The target was a peptidase family U32 C-terminal domain-containing protein from Bacillales.

Target sequence: MFGIHGKKTTFDFAGLVLHYDEKKQIVTLQQRNFFKQGDEVEFFGPEIENFTCKIETIWDEKGNELDAARHPLQIVKFKLDQKVYPSNMMRKGK

Starting antibody Fv, with heavy (H:) and light (L:) chains each numbered sequentially: VH: QVQLVQSGAEVRKPGASVKVSCKASGDSFGIHFYSWVRQAPGQGLEWMGGILPIINDKNYAQAFQGRVTITANESTSTAYMELSSLRSEDTAIYYCARHDISSSSFAYWGAGTLVTVSS VL: DIQMTQSPSTLSASIGDRVTITCRASEGIDDFFAWYQQKPGKAPKLLIYKASSLQSGAPSRFSGSGSGTDFTLTISSLQPDDFATYYCQQLYGWPFTFGGGTKLEIK

Predicted starting complex, target first:
Amino acid sequence: MFGIHGKKTTFDFAGLVLHYDEKKQIVTLQQRNFFKQGDEVEFFGPEIENFTCKIETIWDEKGNELDAARHPLQIVKFKLDQKVYPSNMMRKGK
Amino acid sequence: QVQLVQSGAEVRKPGASVKVSCKASGDSFGIHFYSWVRQAPGQGLEWMGGILPIINDKNYAQAFQGRVTITANESTSTAYMELSSLRSEDTAIYYCARHDISSSSFAYWGAGTLVTVSS
Amino acid sequence: DIQMTQSPSTLSASIGDRVTITCRASEGIDDFFAWYQQKPGKAPKLLIYKASSLQSGAPSRFSGSGSGTDFTLTISSLQPDDFATYYCQQLYGWPFTFGGGTKLEIK
């Protein structure tokens, strides 16, 4: 856990937060760069402290499981146990 | 309602540059993706590139890489496209368009800006 | 780049006709696909999104179908307002390429 926080100095912007469902703990995100199941990512932006997590199962808007978010501007969903807000951002290390 | 208002027509000589603006209103500016699409006389639509202003993230079509610069100013809610080293073939109408999240498509378009490169 | 091939390039039809326009992608693009209508001197207007969903305000005589590589725009009964050029676009990958267009002319 401690090993990922603040270590990386270069990142790809991977997604833009559109919505967070607090009850289901599901984030809805617009893809901006490739990311896949298992990637370590960092959320940042207004009203949150930066935090990192590992991407688990990804779903598309139709509820299909995806191994990766590949398509520009695609809407995807995944479980996230920390609250985020619309316009928060997700990045991953290069 | 969402509106995209583009700057007026431009005339340039070959070798010059032109910068076209697109002022957005009616919605938050920075979280939406803005594209530039051109159409030469009698021709089809050609996607040039676009920007996500909140993080200044840009994508360009290969054909325009090195000649096009797309920028945005969040304080004025305005996107810009600058095309350098102009040629007569760059005579076209230049549209800005905004991606719509719910339709996952370009639902909002400016009226276009005519750029004429006179030989 | 993903190439989008529209056919026909020009189509002549009469009011009341059923009109079909096609678009083929050079690779599978799922439903990351839109149709636009453009009239002379006007900006393109989104008509169909996600391959088959009708844009709000578009007439119900328009419908879209297809997924993967082959897509169709259908006008069930052509009206005077429908004489325009139609463009397809893929939104599957950068760059977001358009088809070459289909000009629908009055017979």

Binding was never measured; every structure and effect described here is a computational prediction.

## Variant 1: H:I31V/H:H99F

The double mutation H:I31V/H:H99F was predicted to bind better than the starting design. In CDR-H1, H:I31 had packed against target L16, whereas the shorter valine only grazed target L16 and S87. In CDR-H3, phenylalanine kept the contact that histidine had made with target L73, and H:N59 gained a hydrogen bond to target R32. A nonpolar ring plausibly suited the leucine better than a polar imidazole, although the mutations were not tested separately. This variant became the running best.

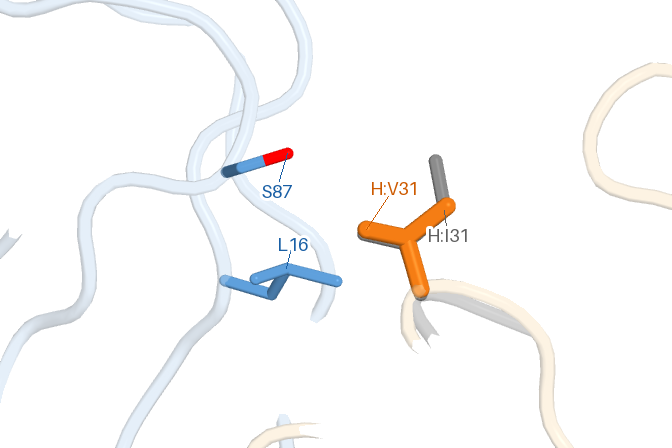
H:I31V beside target L16 and S87, with the old side chain in gray, the new one in orange and target residues in blue. Throughout, dashed lines are the polar contacts of just the one model drawn; the text follows the consensus of the predictions, so the two can differ.

## Variant 2: H:D57R/L:W94F

Combining H:D57R with L:W94F gave a large predicted loss, and no reliable binding pose emerged. H:D57, in CDR-H2, had formed a salt bridge with target R32, while L:W94, in CDR-L3, had rested on target P72 and L73. Arginine would bring a positive charge up against another, and phenylalanine would offer less packing surface than tryptophan. Either could have been responsible, and both were discarded.

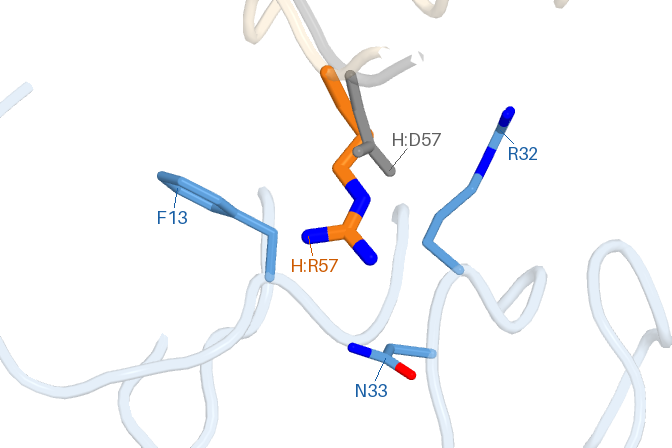
H:D57R with target F13, R32 and N33.

## Variant 3: H:F99P

For H:F99P alone, the predicted effect was strongly negative. Phenylalanine had packed against target L73, but with proline the complex could not be modelled with confidence. Proline lacks the reach of an aromatic side chain and restricts the backbone, so it may have both removed the contact and distorted CDR-H3. H:F99 was retained.

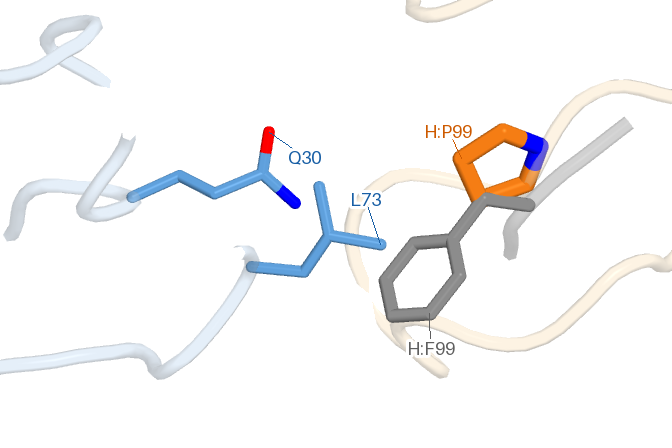
H:F99P with target Q30 and L73.

## Variant 4: L:G93A

L:G93A left predicted binding essentially unchanged. Glycine at this CDR-L3 position lay at the fringe of target P72, and alanine made similarly marginal contact. The added methyl group apparently fitted without burying much useful surface, and the running best kept its glycine.

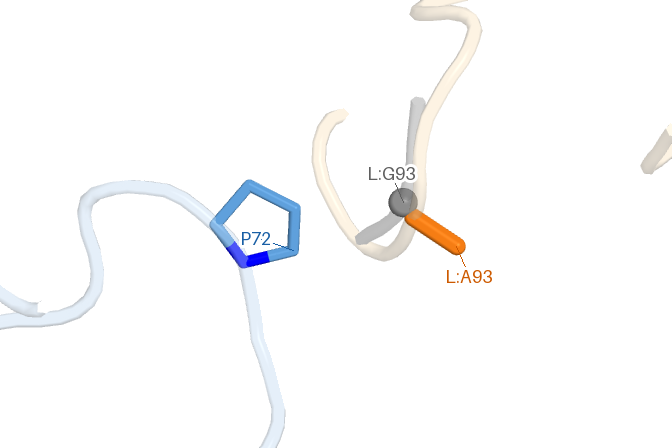
L:G93A with target P72.

## Variant 5: H:I55R

The single mutation H:I55R produced a predicted gain. In CDR-H2, isoleucine had packed against target F13 and M89; arginine kept those contacts and also reached target F44. Nearby, H:D57 came to rest against target F13, while H:I101 lost contact with target I75.

All of the arginine's partners were nonpolar strand residues, so the benefit probably came from its reach. Its methylene groups can cover hydrophobic surface, and its flat guanidinium group can lie against aromatic rings. H:R55 was carried into the new running best.

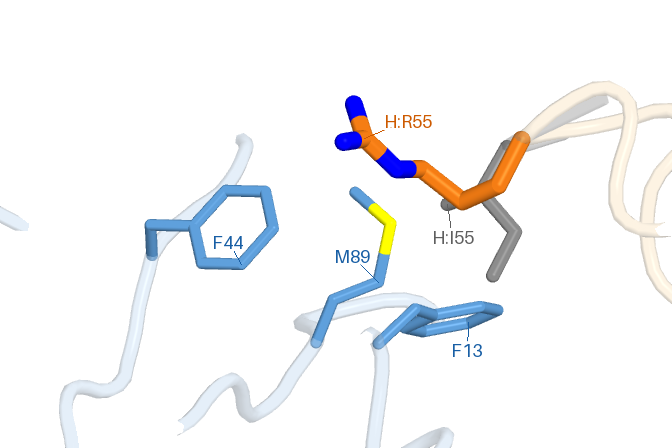
H:I55R with target F13, F44 and M89.

## Variant 6: H:S102A

With H:S102A, there was neither a predicted gain nor a predicted loss. This CDR-H3 position made no persistent contact with the target as serine or alanine, suggesting that the hydroxyl contributed little. Neighboring H:I101 regained its contact with target I75 to no evident benefit, and the mutation was not kept.

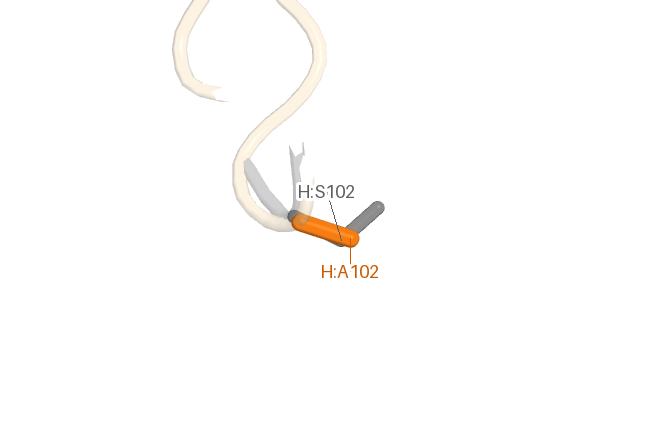
H:S102A, with no target residue near enough to be drawn.

## Variant 7: L:F96W

The L:F96W variant was predicted to bind far worse. In CDR-L3, phenylalanine had packed against P72 and L73 of the target, whereas tryptophan left no dependable pose. Both side chains are aromatic, so the likely problem was fit: the larger indole may have crowded the target or the adjacent antibody loops. Phenylalanine stayed.

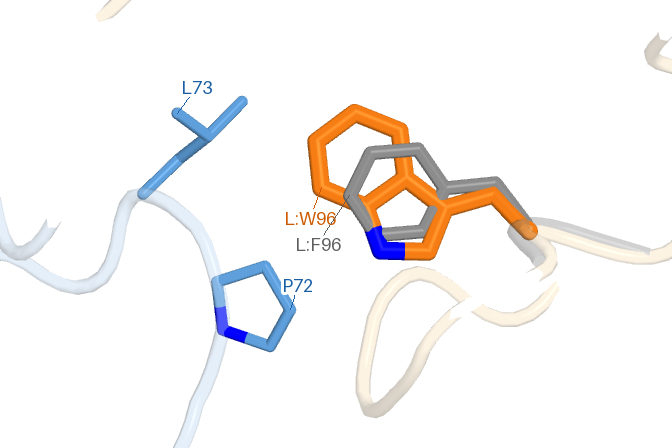
L:F96W laid onto the earlier design's pose, with target P72 and L73.

## Variant 8: H:F99Y/L:Y92L

A large predicted loss followed H:F99Y/L:Y92L. Tyrosine at H:99 still packed against target L73, but brought a hydroxyl to a nonpolar contact. In CDR-L3, L:Y92 had both packed against target H71 and made a backbone hydrogen bond with it; leucine preserved only the packing. A new salt bridge from L:D30 to target K62 and contact between L:W94 and target L73 did not compensate. The added hydroxyl, the missing hydrogen bond or both may have been costly, and the pair was dropped.

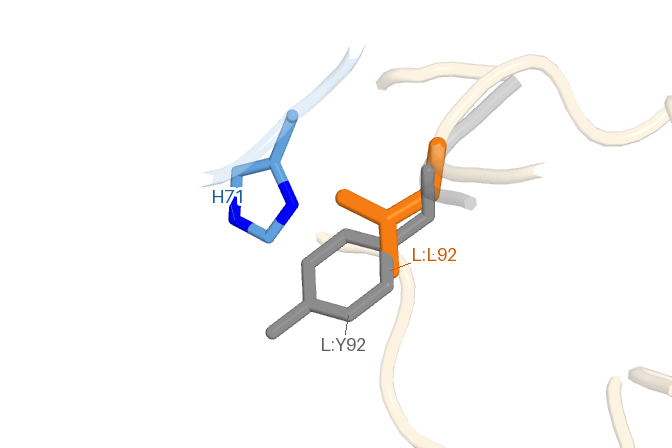
L:Y92L with target H71.

## Variant 9: L:F96R

L:F96R had a strongly negative predicted effect. The phenylalanine's packing against target P72 and L73 gave way to a complex with no well-defined pose. Arginine may have buried a charge with no partner to balance it. Together with the tryptophan result, this suggested a snug, nonpolar site matched to phenylalanine, which remained in the running best.

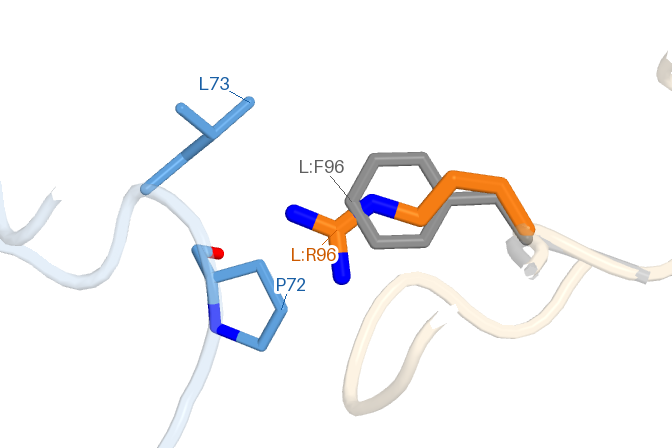
L:F96R laid onto the earlier design's pose, with target P72 and L73.

## Variant 10: H:L52F/H:F99G

The pair H:L52F/H:F99G was predicted to bind much worse. In CDR-H2, phenylalanine kept the leucine's contacts with target F13 and R32 and extended to target L16. Glycine at H:99, however, no longer held target L73. H:S104 gained a hydrogen bond to that residue's backbone, while H:R55 came close to the like charge of target R91.

Losing the ring at H:99 was a plausible cause, consistent with the proline variant, but the separate effect of H:L52F remained unknown. Neither mutation was adopted.

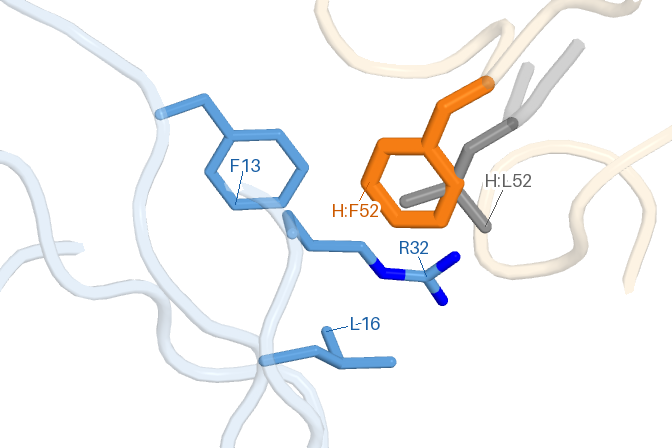
H:L52F with target F13, L16 and R32.

## Variant 11: H:F33N/L:Y92V

H:F33N/L:Y92V brought a steep predicted loss and could not be placed confidently on the target. H:F33, in CDR-H1, had packed against target L73, and L:Y92 had supplied packing and a backbone hydrogen bond at target H71. Small, polar asparagine and short, branched valine were probably poor substitutes for rings that gripped the same stretch of the target. Their individual costs could not be separated, and both aromatic residues were retained.

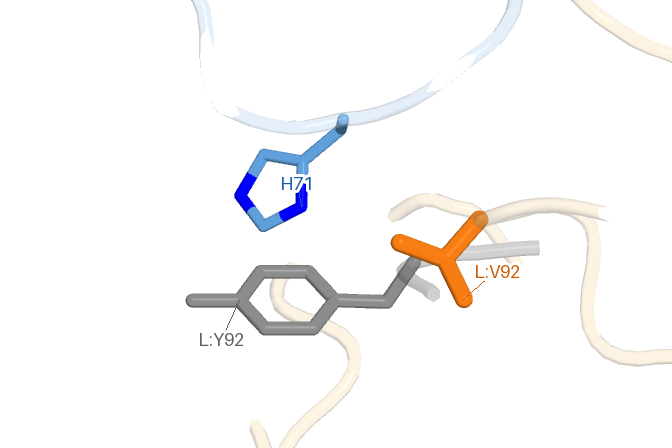
L:Y92V with target H71.

## Variant 12: L:D31S/L:K50W

For L:D31S/L:K50W, the predicted effect was sharply negative. L:D31 in CDR-L1 had formed a salt bridge with target K62, and L:K50 in CDR-L2 another with target E61. Serine made no lasting contact, while tryptophan packed against K62 instead of pairing with E61. Added packing of H:L52 on target L16 and H:I101 on target I75 did not offset the change. This charged target loop appeared to favor complementary charges over bulk, and the running best stood.

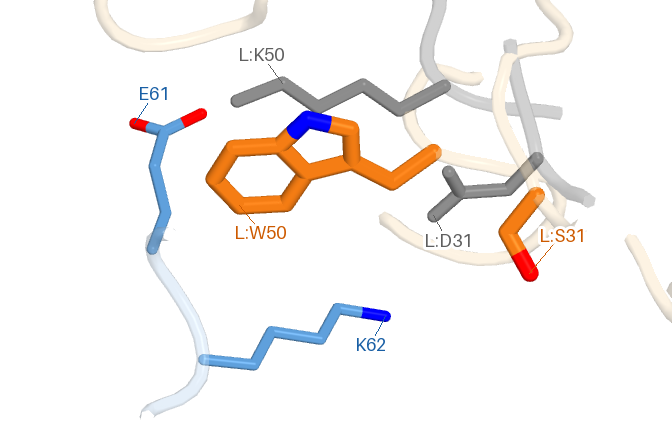
L:K50W and L:D31S with target E61 and K62.

## Variant 13: H:F99Y/L:F32Y

The H:F99Y/L:F32Y variant was predicted to bind far worse and was set aside. H:Y99 retained the packing against target L73. In CDR-L1, L:F32 had packed against target H71 and Q74; tyrosine kept the former contact and exchanged the latter for a hydrogen bond.

These contacts did not explain so large a loss. H:F99Y was shared with variant 8, which cast suspicion on its hydroxyl, since burying such a group costs hydrogen bonds to water. However, it was never tested alone.

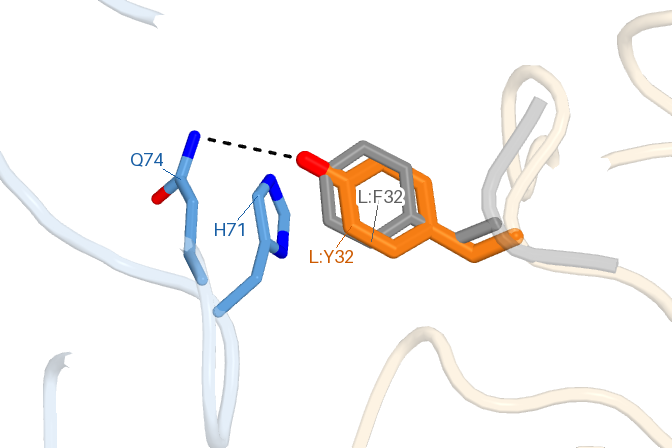
L:F32Y with target H71 and Q74.

## Variant 14: H:F33L/H:D57Q

Introducing H:F33L/H:D57Q caused a large predicted loss, with no trustworthy pose. H:F33 had packed against target L73, while H:D57 had touched target F13 and paired with target R32. Leucine preserved hydrophobicity but not the flat ring, and glutamine preserved polarity but not the charge. The result echoed the earlier losses involving these positions, although neither was ever mutated in isolation. Both mutations were discarded.

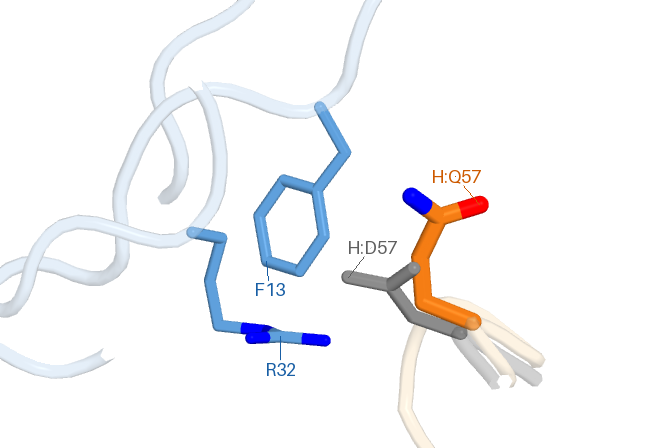
H:D57Q laid onto the earlier design's pose, with target F13 and R32.

## Variant 15: H:G30S/H:I101H

The predicted effect of H:G30S/H:I101H was positive. Position H:30, in CDR-H1, made no sustained target contact before or after. In CDR-H3, histidine packed against target L18 as isoleucine had, and L:W94 gained contact with target L73. These small differences did not clearly account for the gain. Serine may have steadied its loop, or histidine may have suited a partly exposed site. Both were carried into the running best.

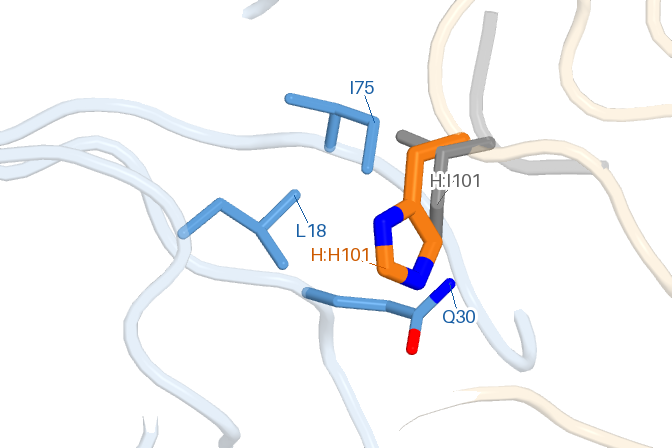
H:I101H with target L18, Q30 and I75.

## The final design

The best design overall was variant 15, which carried H:G30S/H:I31V/H:I55R/H:H99F/H:I101H and the original light chain. It was predicted to bind far better than the starting design, with a confidently modelled interface.

Final sequence: VH: QVQLVQSGAEVRKPGASVKVSCKASGDSFSVHFYSWVRQAPGQGLEWMGGILPIRNDKNYAQAFQGRVTITANESTSTAYMELSSLRSEDTAIYYCARFDHSSSSFAYWGAGTLVTVSS VL: DIQMTQSPSTLSASIGDRVTITCRASEGIDDFFAWYQQKPGKAPKLLIYKASSLQSGAPSRFSGSGSGTDFTLTISSLQPDDFATYYCQQLYGWPFTFGGGTKLEIK

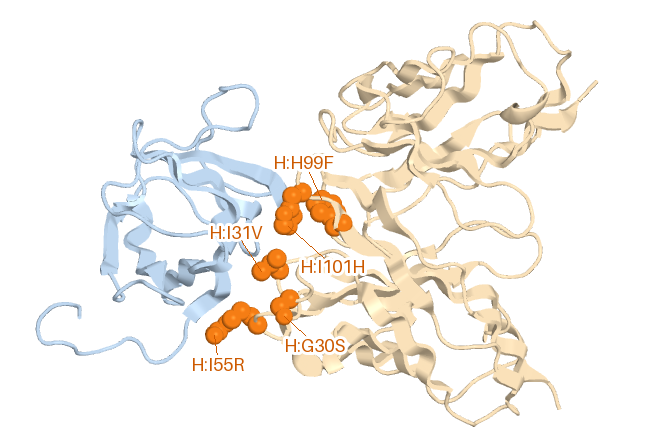
The final complex, with the target in pale blue, the binder in pale orange and side chains that differ from the start as orange spheres.

## What the predictions favored

The predictions favored an aromatic cluster around target H71 to Q74. H:F33, H:F99, L:W94 and L:F96 enclosed target L73, with the light-chain pair also covering P72. L:F32 and L:Y92 held target H71, the tyrosine adding a backbone hydrogen bond. Fit appeared to matter as much as chemistry: tryptophan or arginine at L:96 and proline at H:99 each caused a large predicted loss alone, and every variant with tyrosine or glycine at H:99 also fared poorly.

On the target patch formed by F13, F44 and M89, the long arginine at H:55 was preferred to isoleucine, with H:L52 and H:I54 packing alongside. Valine at H:31 and histidine at H:101 suited target L16 and L18 respectively, though each arrived with another mutation. Alanine at L:93 or H:102 offered no predicted advantage.

Charged target residues were best met with opposite charges: H:D57 for R32, L:D31 for K62 and L:K50 for E61. Although the evidence for these pairs came from double mutants, the predictions favored preserving them and avoiding changes in size or polarity within the aromatic cluster.